# Shaping an Antibody Against a Bacterial Resolvase Domain

A lysine sits at the start of a short strand in this bacterial resolvase domain, right beside an aspartate. Around it lie an alanine-rich helix end, nearby loops and the protein's N-terminus, and together they form the site that an antibody Fv is designed to bind.

Target: MARIGYARVSSVGQSLGTQIAKLAACDKIYQETQSGTTAKRPQLAACLEYLREGDTLVVTRLDRLARSTYHLCQIAAELTRKQVDLHVLDQQINTHDATGRLVFHMLGAIAQFETELRAERQMDGIRLGSRLWET

Starting antibody: VH: QVQLVQSGAEVKKPGSSVKVSCKASGGTLYIYKVSWVRQAPGQGLEWMGRIIPAAGEINYAQKFQGRVTITADESTSTAYMELSSLRSEDTAVYYCASHGPPIVGGVDGINIWGQGTMVTVSS VL: DIQMTQSPSSLSASVGDRVTITCRASQGISRLTAWYQQKPGKAPKLLIYDINKLQTGVPSRFSGSGSGTDFTFTISSLQPEDIATYYCQQHYNGVLTFGGGTKVEIK

This is the structural model for those sequences.
Amino acid sequence: MARIGYARVSSVGQSLGTQIAKLAACDKIYQETQSGTTAKRPQLAACLEYLREGDTLVVTRLDRLARSTYHLCQIAAELTRKQVDLHVLDQQINTHDATGRLVFHMLGAIAQFETELRAERQMDGIRLGSRLWET
Amino acid sequence: QVQLVQSGAEVKKPGSSVKVSCKASGGTLYIYKVSWVRQAPGQGLEWMGRIIPAAGEINYAQKFQGRVTITADESTSTAYMELSSLRSEDTAVYYCASHGPPIVGGVDGINIWGQGTMVTVSS
Amino acid sequence: DIQMTQSPSSLSASVGDRVTITCRASQGISRLTAWYQQKPGKAPKLLIYDINKLQTGVPSRFSGSGSGTDFTFTISSLQPEDIATYYCQQHYNGVLTFGGGTKVEIK
């Protein structure tokens, strides 16, 4: 079982060294050096693909994983599906304890609710033309 | 770029302790993982334990639990391994070895080795 | 701690031969299997990490593969400079374990 880190730095003024130091215990670290305005995250996608059952994804803060509640919930749903734990170092979220598991289950439930809501909108004939812009 | 320089050879009596140092030059040990590996004459490699200074994490091989103590001094970029209750079968070359943070695209095996420290235990 | 069973303990082959060394873990699988070469009087040298990734400067005749508890190291065409002892190493839950080593010689 591996501890897999994900680090994201903005292109301006942030020290990669600080996040990397906090992730020093990880067995592998995926990092992105993208600006805060781009939606593309190829290293996050590679990280999520690499994760397997029993691994732990480690980040310093939740805002390194996602910029929106919706995206965070989608990531949480993916981790739940893969049986991958989450550890957020600076925010005291760890799915190895009951509080962390509660947070994780809530994120998964929100993702499922959003999926059902989108299905209802499509059944009503409503166009969801802005969803690509939310990322 | 980081090089590991170990303290010199030691001759010890059974029942005593030995403390081997491992100093990083050309960089810092803070974000590195530092392992101690020994090799008795004519024998294979034996991992003893590891410290990750930035995380405050220390792991020991079960065989050495209770006899080995691994520490690091971040201000001097030096790791230490102390082995107590020495026996003649503890005669070996002791290596410190490390690698930096395993960032994808970088090396994440043990790629930096000290020169080794011969510890001889004899009456 | 994991036991690593490395085989064979020694082998002898001709220049140009394919050489295969195996390593079996007693339990648990890490994707962090590594292979090392050690020549007499020298510290070990990393050849392969993450099961199958070549360290910089390592000739392409060296390769690694494996999954589950079984891992394989291959020299596709043995060269005279490959005389050495080879070790597998696995990492699991913060604990590292080396195999017993395989001494490779030329006939």
């Amino acid at each position: 079982m591996a501890r897999i880190g994900y680090a994201r730095v903005s292109s301006v003024g942030q020290s990669l060294g600080t996040q990397i130091a906090k992730l020093a215990a990880c067995d592998k670290i995926y990092q992105e050096t993208q600006s805060g305005t781009t939606a593309k995250r190829p290293q996050l996608a590679a990280c999520l693909e690499y994760l397997r059952e029993g691994d732990t994804l480690v980040v310093t803060r939740l805002d390194r994983l996602a910029r929106s509640t919706y995206h965070l919930c989608q990531i949480a749903a993916e981790l739940t599906r893969k049986q991958v734990d989450l550890h957020v170092l600076d925010q005291q979220i760890n799915t190895h304890d009951a509080t962390g598991r509660l947070v994780f289950h809530m994120l998964g439930a929100i993702a499922q609710f959003e999926t059902e809501l989108r299905a209802e909108r499509q059944m009503d004939g409503i166009r969801l033309g802005s969803r690509l812009w939310e990322t | 770029q980081v090089q590991l320089v170990q303290s010199g050879a030691e001759v010890k009596k059974p029942g005593s302790s030995v403390k081997v140092s491992c100093k990083a030059s050309g960089g810092t040990l803070y974000i590195y993982k530092v392992s101690w590996v020994r090799q008795a004459p004519g024998q294979g490699l034996e991992w003893m334990g590891r410290i990750i200074p930035a995380a405050g994490e220390i792991n020991y091989a079960q065989k050495f639990q209770g006899r080995v103590t691994i520490t690091a001094d971040e201000s001097t970029s030096t790791a230490y391994m102390e082995l107590s209750s020495l026996r003649s079968e503890d005669t070996a070359v002791y290596y410190c070895a490390s690698h930096g943070p395993p960032i994808v695209g970088g090396v994440d095996g043990i790629n930096i080795w000290g020169q080794g420290t011969m510890v001889t235990v004899s009456s | 701690d994991i036991q690593m069973t490395q085989s064979p303990s020694s082998l002898s082959a001709s220049v140009g031969d394919r050489v295969t060394i195996t390593c079996r873990a007693s339990q648990g699988i890490s994707r962090l299997t590594a292979w090392y070469q050690q020549k007499p009087g020298k510290a070990p040298k990393l050849l392969i990490y993450d099961i199958n990734k070549l360290q910089t400067g390592v000739p392409s005749r060296f390769s690694g593969s494996g999954s589950g508890t079984d891992f394989t190291f291959t020299i596709s065409s043995l060269q005279p400079e490959d005389i050495a002892t080879y070790y597998c190493q696995q990492h699991y839950n913060g604990v590292l374990t080396f195999g017993g080593g395989t001494k490779v010689e030329i006939k």

All structures and outcomes here come from computer prediction, and real binding may differ. H: and L: mark the antibody's heavy and light chains, each numbered sequentially, while target residues have no prefix. Each round starts from, and is compared with, the best design so far.

## Round 1

Q: What does H:I52V in CDR-H2 do?

A: It is predicted to boost binding and is kept. Valine covers A24 and A25 just as isoleucine does, while H:K33 and H:E57 now also reach A25 and L:H91 rests against D27. The shorter side chain may let its neighbours settle closer to this alanine patch.

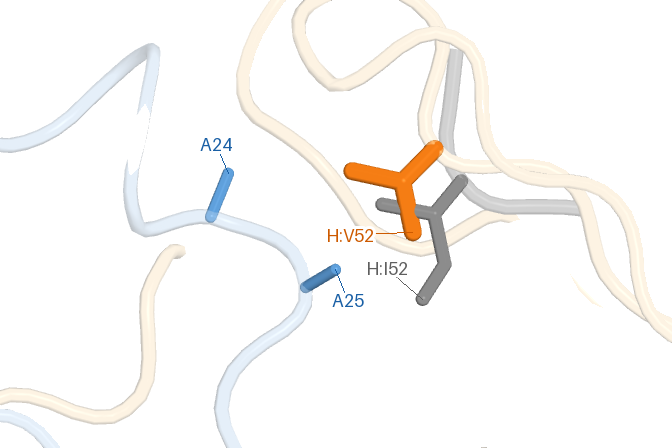
H:I52V beside A24 and A25, with the old side chain gray, the new one orange and target residues blue. These views use one predicted model apiece and draw its polar contacts as dashes; some don't hold up in repeat predictions, and the text doesn't count them.

## Round 2

Q: How do H:I103T in CDR-H3 and L:H91M in CDR-L3 fare?

A: The modelled interface deteriorates sharply. Isoleucine lies against I20 and Q31, whereas threonine only grazes I29. Methionine keeps little of histidine's contact with D27. A smaller, polar residue probably covers I20 poorly, though either mutation could be responsible.

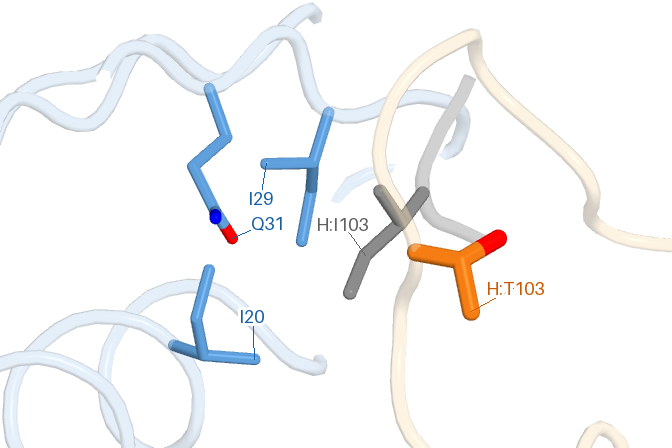
H:I103T with I20, I29 and Q31.

## Round 3

Q: What follows from H:P102Q in CDR-H3 with L:R31E in CDR-L1?

A: The pair is predicted to diminish binding greatly. Glutamine retains the backbone hydrogen bond to I29 but gives up proline's packing across D27, K28 and I29. Glutamate loses arginine's contacts with Y50 and R52 and its salt bridge to D55, and H:D108 parts from K28. Both losses may contribute.

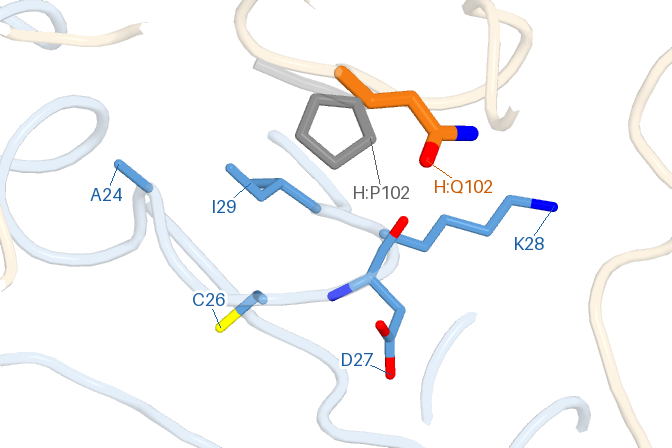
H:P102Q near D27, K28 and I29.

## Round 4

Q: How does the design respond to L:S30N in CDR-L1 and L:Y92V in CDR-L3?

A: The modelled interface improves, and both mutations carry forward. Tyrosine only brushes M1 and D27, but valine nestles against M1 and A2, and neighbouring L:N93 gains a hydrogen bond to R3. A compact hydrophobic group seems to suit the N-terminus. Neither residue at L:30 makes lasting contact here, although an indirect contribution remains possible.

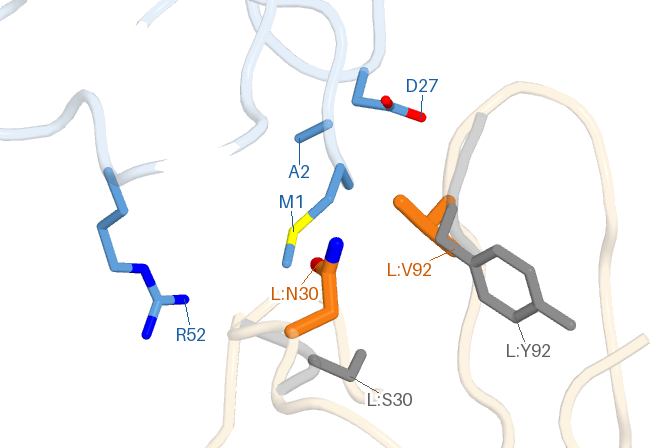
L:Y92V and L:S30N with M1, A2, D27 and R52.

## Round 5

Q: What is the effect of L:K53T in CDR-L2?

A: It is predicted to be harmless but no help, so it is not kept. Neither lysine nor threonine holds on to the target, which probably explains the indifference.

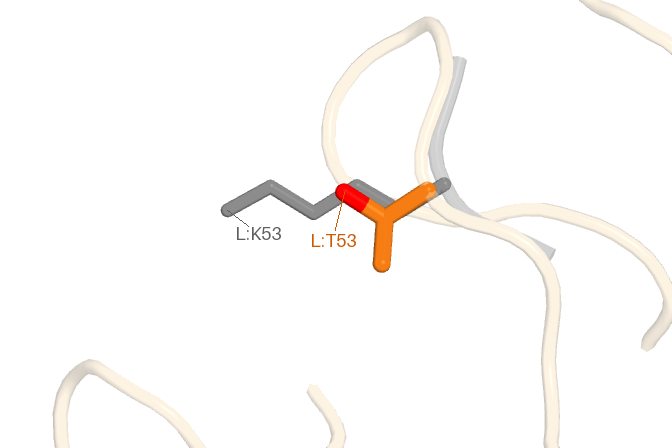
L:K53T, with no target residue close enough to draw.

## Round 6

Q: What happens with H:K33Q in CDR-H1 and H:A54S in CDR-H2?

A: Together they are predicted to be helpful, and both are kept. Lysine touches A25 and hydrogen-bonds to the C26 backbone, while glutamine bonds to the backbones of both A24 and C26. Serine preserves alanine's contact with A21 and adds a bond to its backbone, and H:R50 gains one to A25. Helix ends often expose carbonyl groups, so well-placed donors plausibly explain the gain.

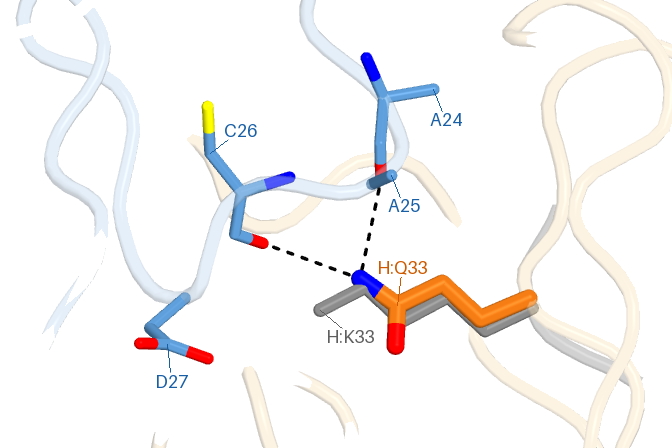
H:K33Q facing A24, A25, C26 and D27.

## Round 7

Q: Where do H:P101T in CDR-H3 and L:L32V in CDR-L1 lead?

A: Predicted binding falls steeply. Threonine touches I20 as proline does, but valine falls short of D27 and K28, where leucine rests. L:N30, which by now lies against Y50 and R52, loses that packing. Proline may also brace its loop, but the pair cannot separate this from the lost contacts.

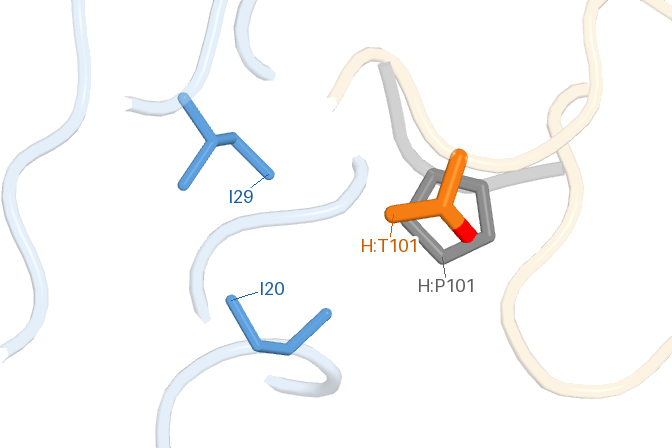
H:P101T beside I20 and I29.

## Round 8

Q: What comes of H:P102R in CDR-H3 with L:N30L in CDR-L1?

A: The combination is predicted to be harmful. Arginine keeps the I29 backbone bond and touches D27, but no longer lies across K28 and I29. Leucine still meets Y50 and R52, without asparagine's bond to the Y50 backbone. A long, flexible side chain may fit the strand less snugly than proline's ring.

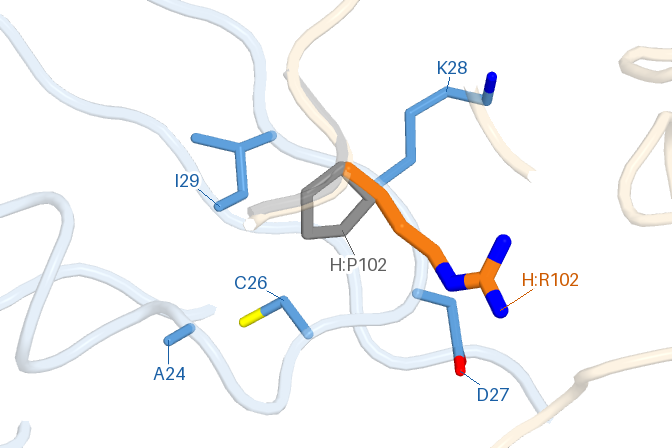
H:P102R near D27, K28 and I29.

## Round 9

Q: How does L:N93Q in CDR-L3 fare?

A: The modelled interface is about as good as before, and asparagine stays. Both residues lean on R3 and bond to D27 through their own backbone, a link that needs no particular side chain. Glutamine also reaches M1, with no evident benefit.

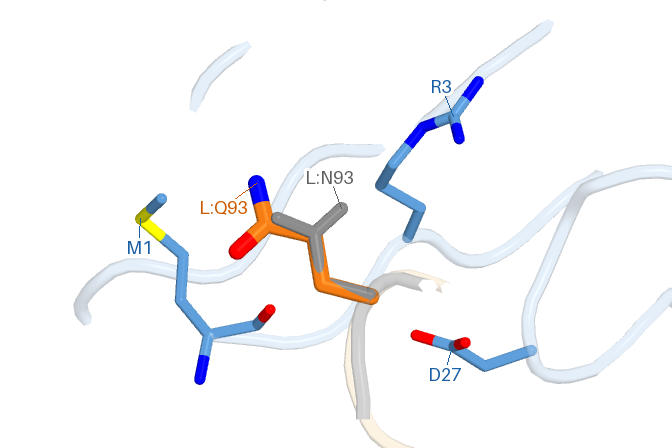
L:N93Q with M1, R3 and D27.

## Round 10

Q: What do H:S54R in CDR-H2 and L:D50Y in CDR-L2 do?

A: They are predicted to diminish binding. Arginine still touches A21 but lacks serine's backbone bond, and H:Q33 loses its bonds to A24 and C26. Tyrosine replaces aspartate's salt bridge to K28 with simple packing. Crowding at the helix end, the lost charge pair, or both could be the cause.

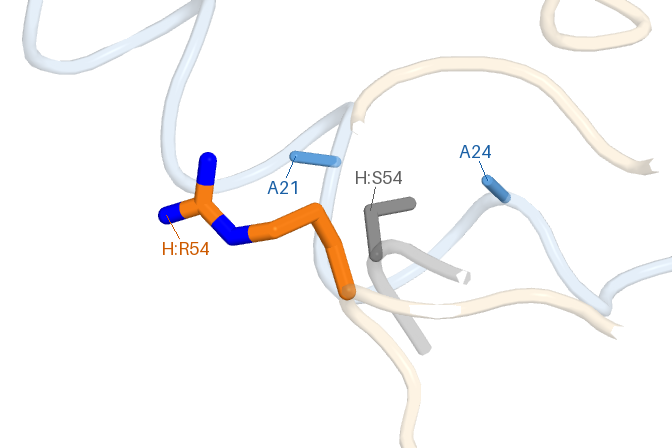
H:S54R beside A21 and A24.

## Round 11

Q: What is the result of L:N30T in CDR-L1?

A: Predicted binding hardly changes, and the mutation is set aside. Threonine gives up asparagine's contacts with Y50 and R52, while L:R31 moves onto R52 and forms a salt bridge with D55. This may compensate, and it suggests that L:N30's contacts are dispensable.

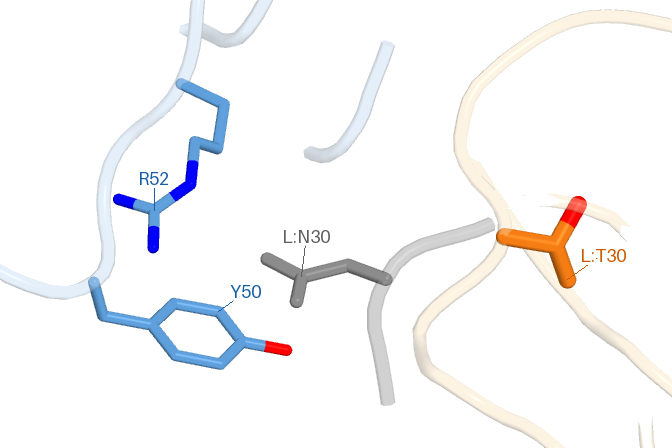
L:N30T near Y50 and R52.

## Round 12

Q: How does the design take H:P102H in CDR-H3 with L:D50Q in CDR-L2?

A: The modelled interface deteriorates badly. Histidine keeps only the I29 backbone bond, and neutral glutamine scarcely reaches K28, ending the salt bridge. H:P101 also leaves I20, and H:R50 leaves A25. Both mutations remove contacts with K28, which may loosen the centre of the interface.

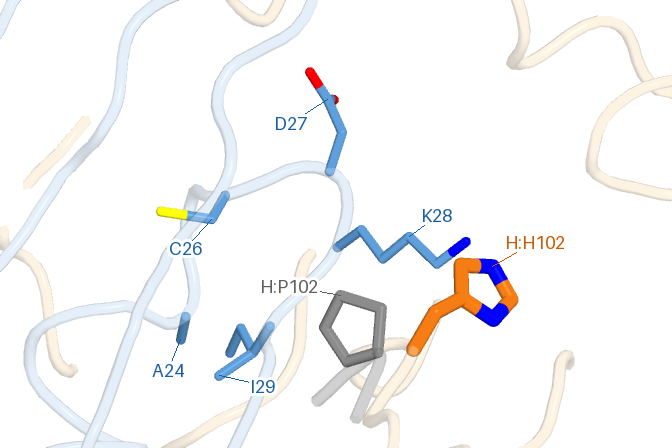
H:P102H near D27, K28 and I29.

## Round 13

Q: What happens with H:D108L in CDR-H3 and L:N30Q in CDR-L1?

A: The pair is predicted to be neutral and is not adopted. Leucine packs against K28 in place of aspartate's salt bridge. Glutamine stays against Y50 and R52, exchanging the Y50 backbone bond for one to D55. The H:D108 charge thus looks replaceable, unless glutamine masks a cost.

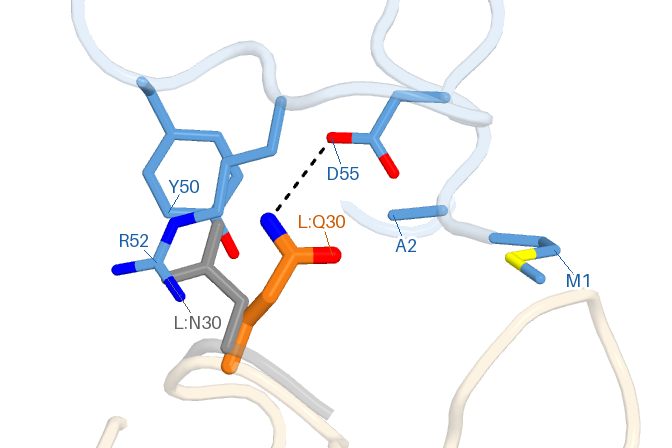
L:N30Q with Y50, R52 and D55.

## Round 14

Q: What follows from L:N30D and L:L32G, both in CDR-L1?

A: Predicted binding stays roughly level, so neither is kept. Aspartate trades asparagine's contacts for a salt bridge to R52. Glycine abandons leucine's packing on D27 and K28, and the H:D108 salt bridge goes too. The new charge pair may offset these losses. Even so, losing leucine's contacts is not enough by itself to explain round 7.

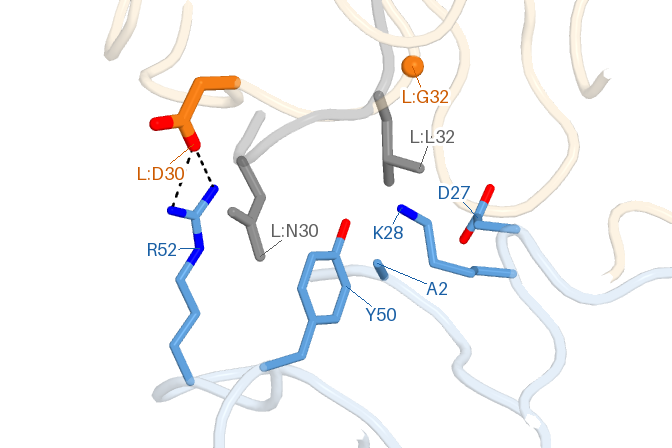
L:N30D and L:L32G with D27, K28, Y50 and R52.

## Round 15

Q: How do H:P102M in CDR-H3 and L:H91L in CDR-L3 fare?

A: They are predicted to be harmful. Methionine holds the I29 backbone bond without proline's packing, and H:D108 loses its salt bridge to K28. Leucine sits more closely against D27 than histidine does, yet the pair still falls behind. Hydrophobicity alone seems a poor substitute for proline's shape.

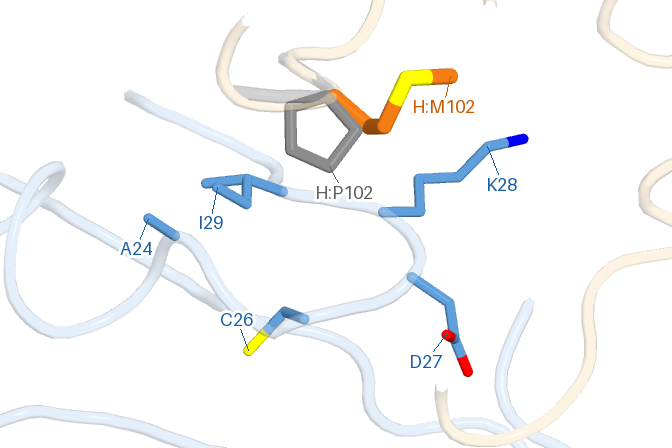
H:P102M near D27, K28 and I29.

## What this target wants

The best design overall comes from round 6. It carries H:K33Q, H:I52V, H:A54S, L:S30N and L:Y92V, and is predicted to bind far better than the start, with a confidently modelled interface.

Final antibody: VH: QVQLVQSGAEVKKPGSSVKVSCKASGGTLYIYQVSWVRQAPGQGLEWMGRIVPSAGEINYAQKFQGRVTITADESTSTAYMELSSLRSEDTAVYYCASHGPPIVGGVDGINIWGQGTMVTVSS VL: DIQMTQSPSSLSASVGDRVTITCRASQGINRLTAWYQQKPGKAPKLLIYDINKLQTGVPSRFSGSGSGTDFTFTISSLQPEDIATYYCQQHVNGVLTFGGGTKVEIK

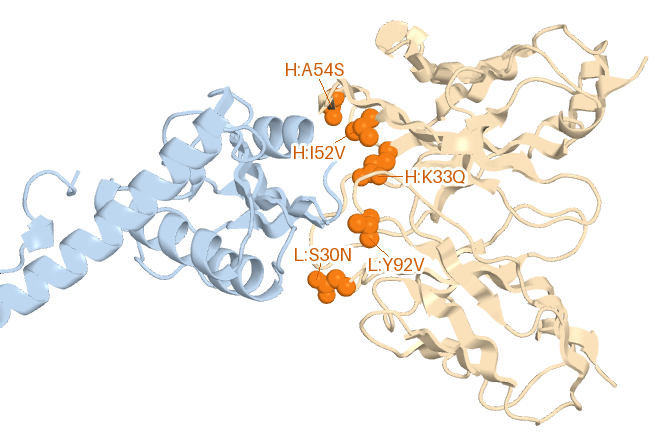
The final complex, with the target pale blue, the antibody pale orange and side chains that differ from the start as orange spheres.

The predictions favor a CDR-H3 that lies along the target strand, with H:P102 and H:V104 bonding to the I29 backbone and H:P101 and H:I103 covering I20. Every round that replaces either proline or that isoleucine fares worse, although each includes a second mutation.

At the helix end, they favor a compact hydrophobic residue at H:52 and neutral hydrogen-bond donors at H:33 and H:54. On the light chain, valine at L:92 appears to suit M1 and A2, and the acidic L:D50 appears more valuable than H:D108 as a partner for K28. L:30, L:53 and L:93 look tolerant of change.

The changes to avoid, judging from paired mutations, are longer or bulkier side chains at H:102 and H:54, a small polar residue at H:103, charge reversal at L:31, and loss of the negative charge at L:50.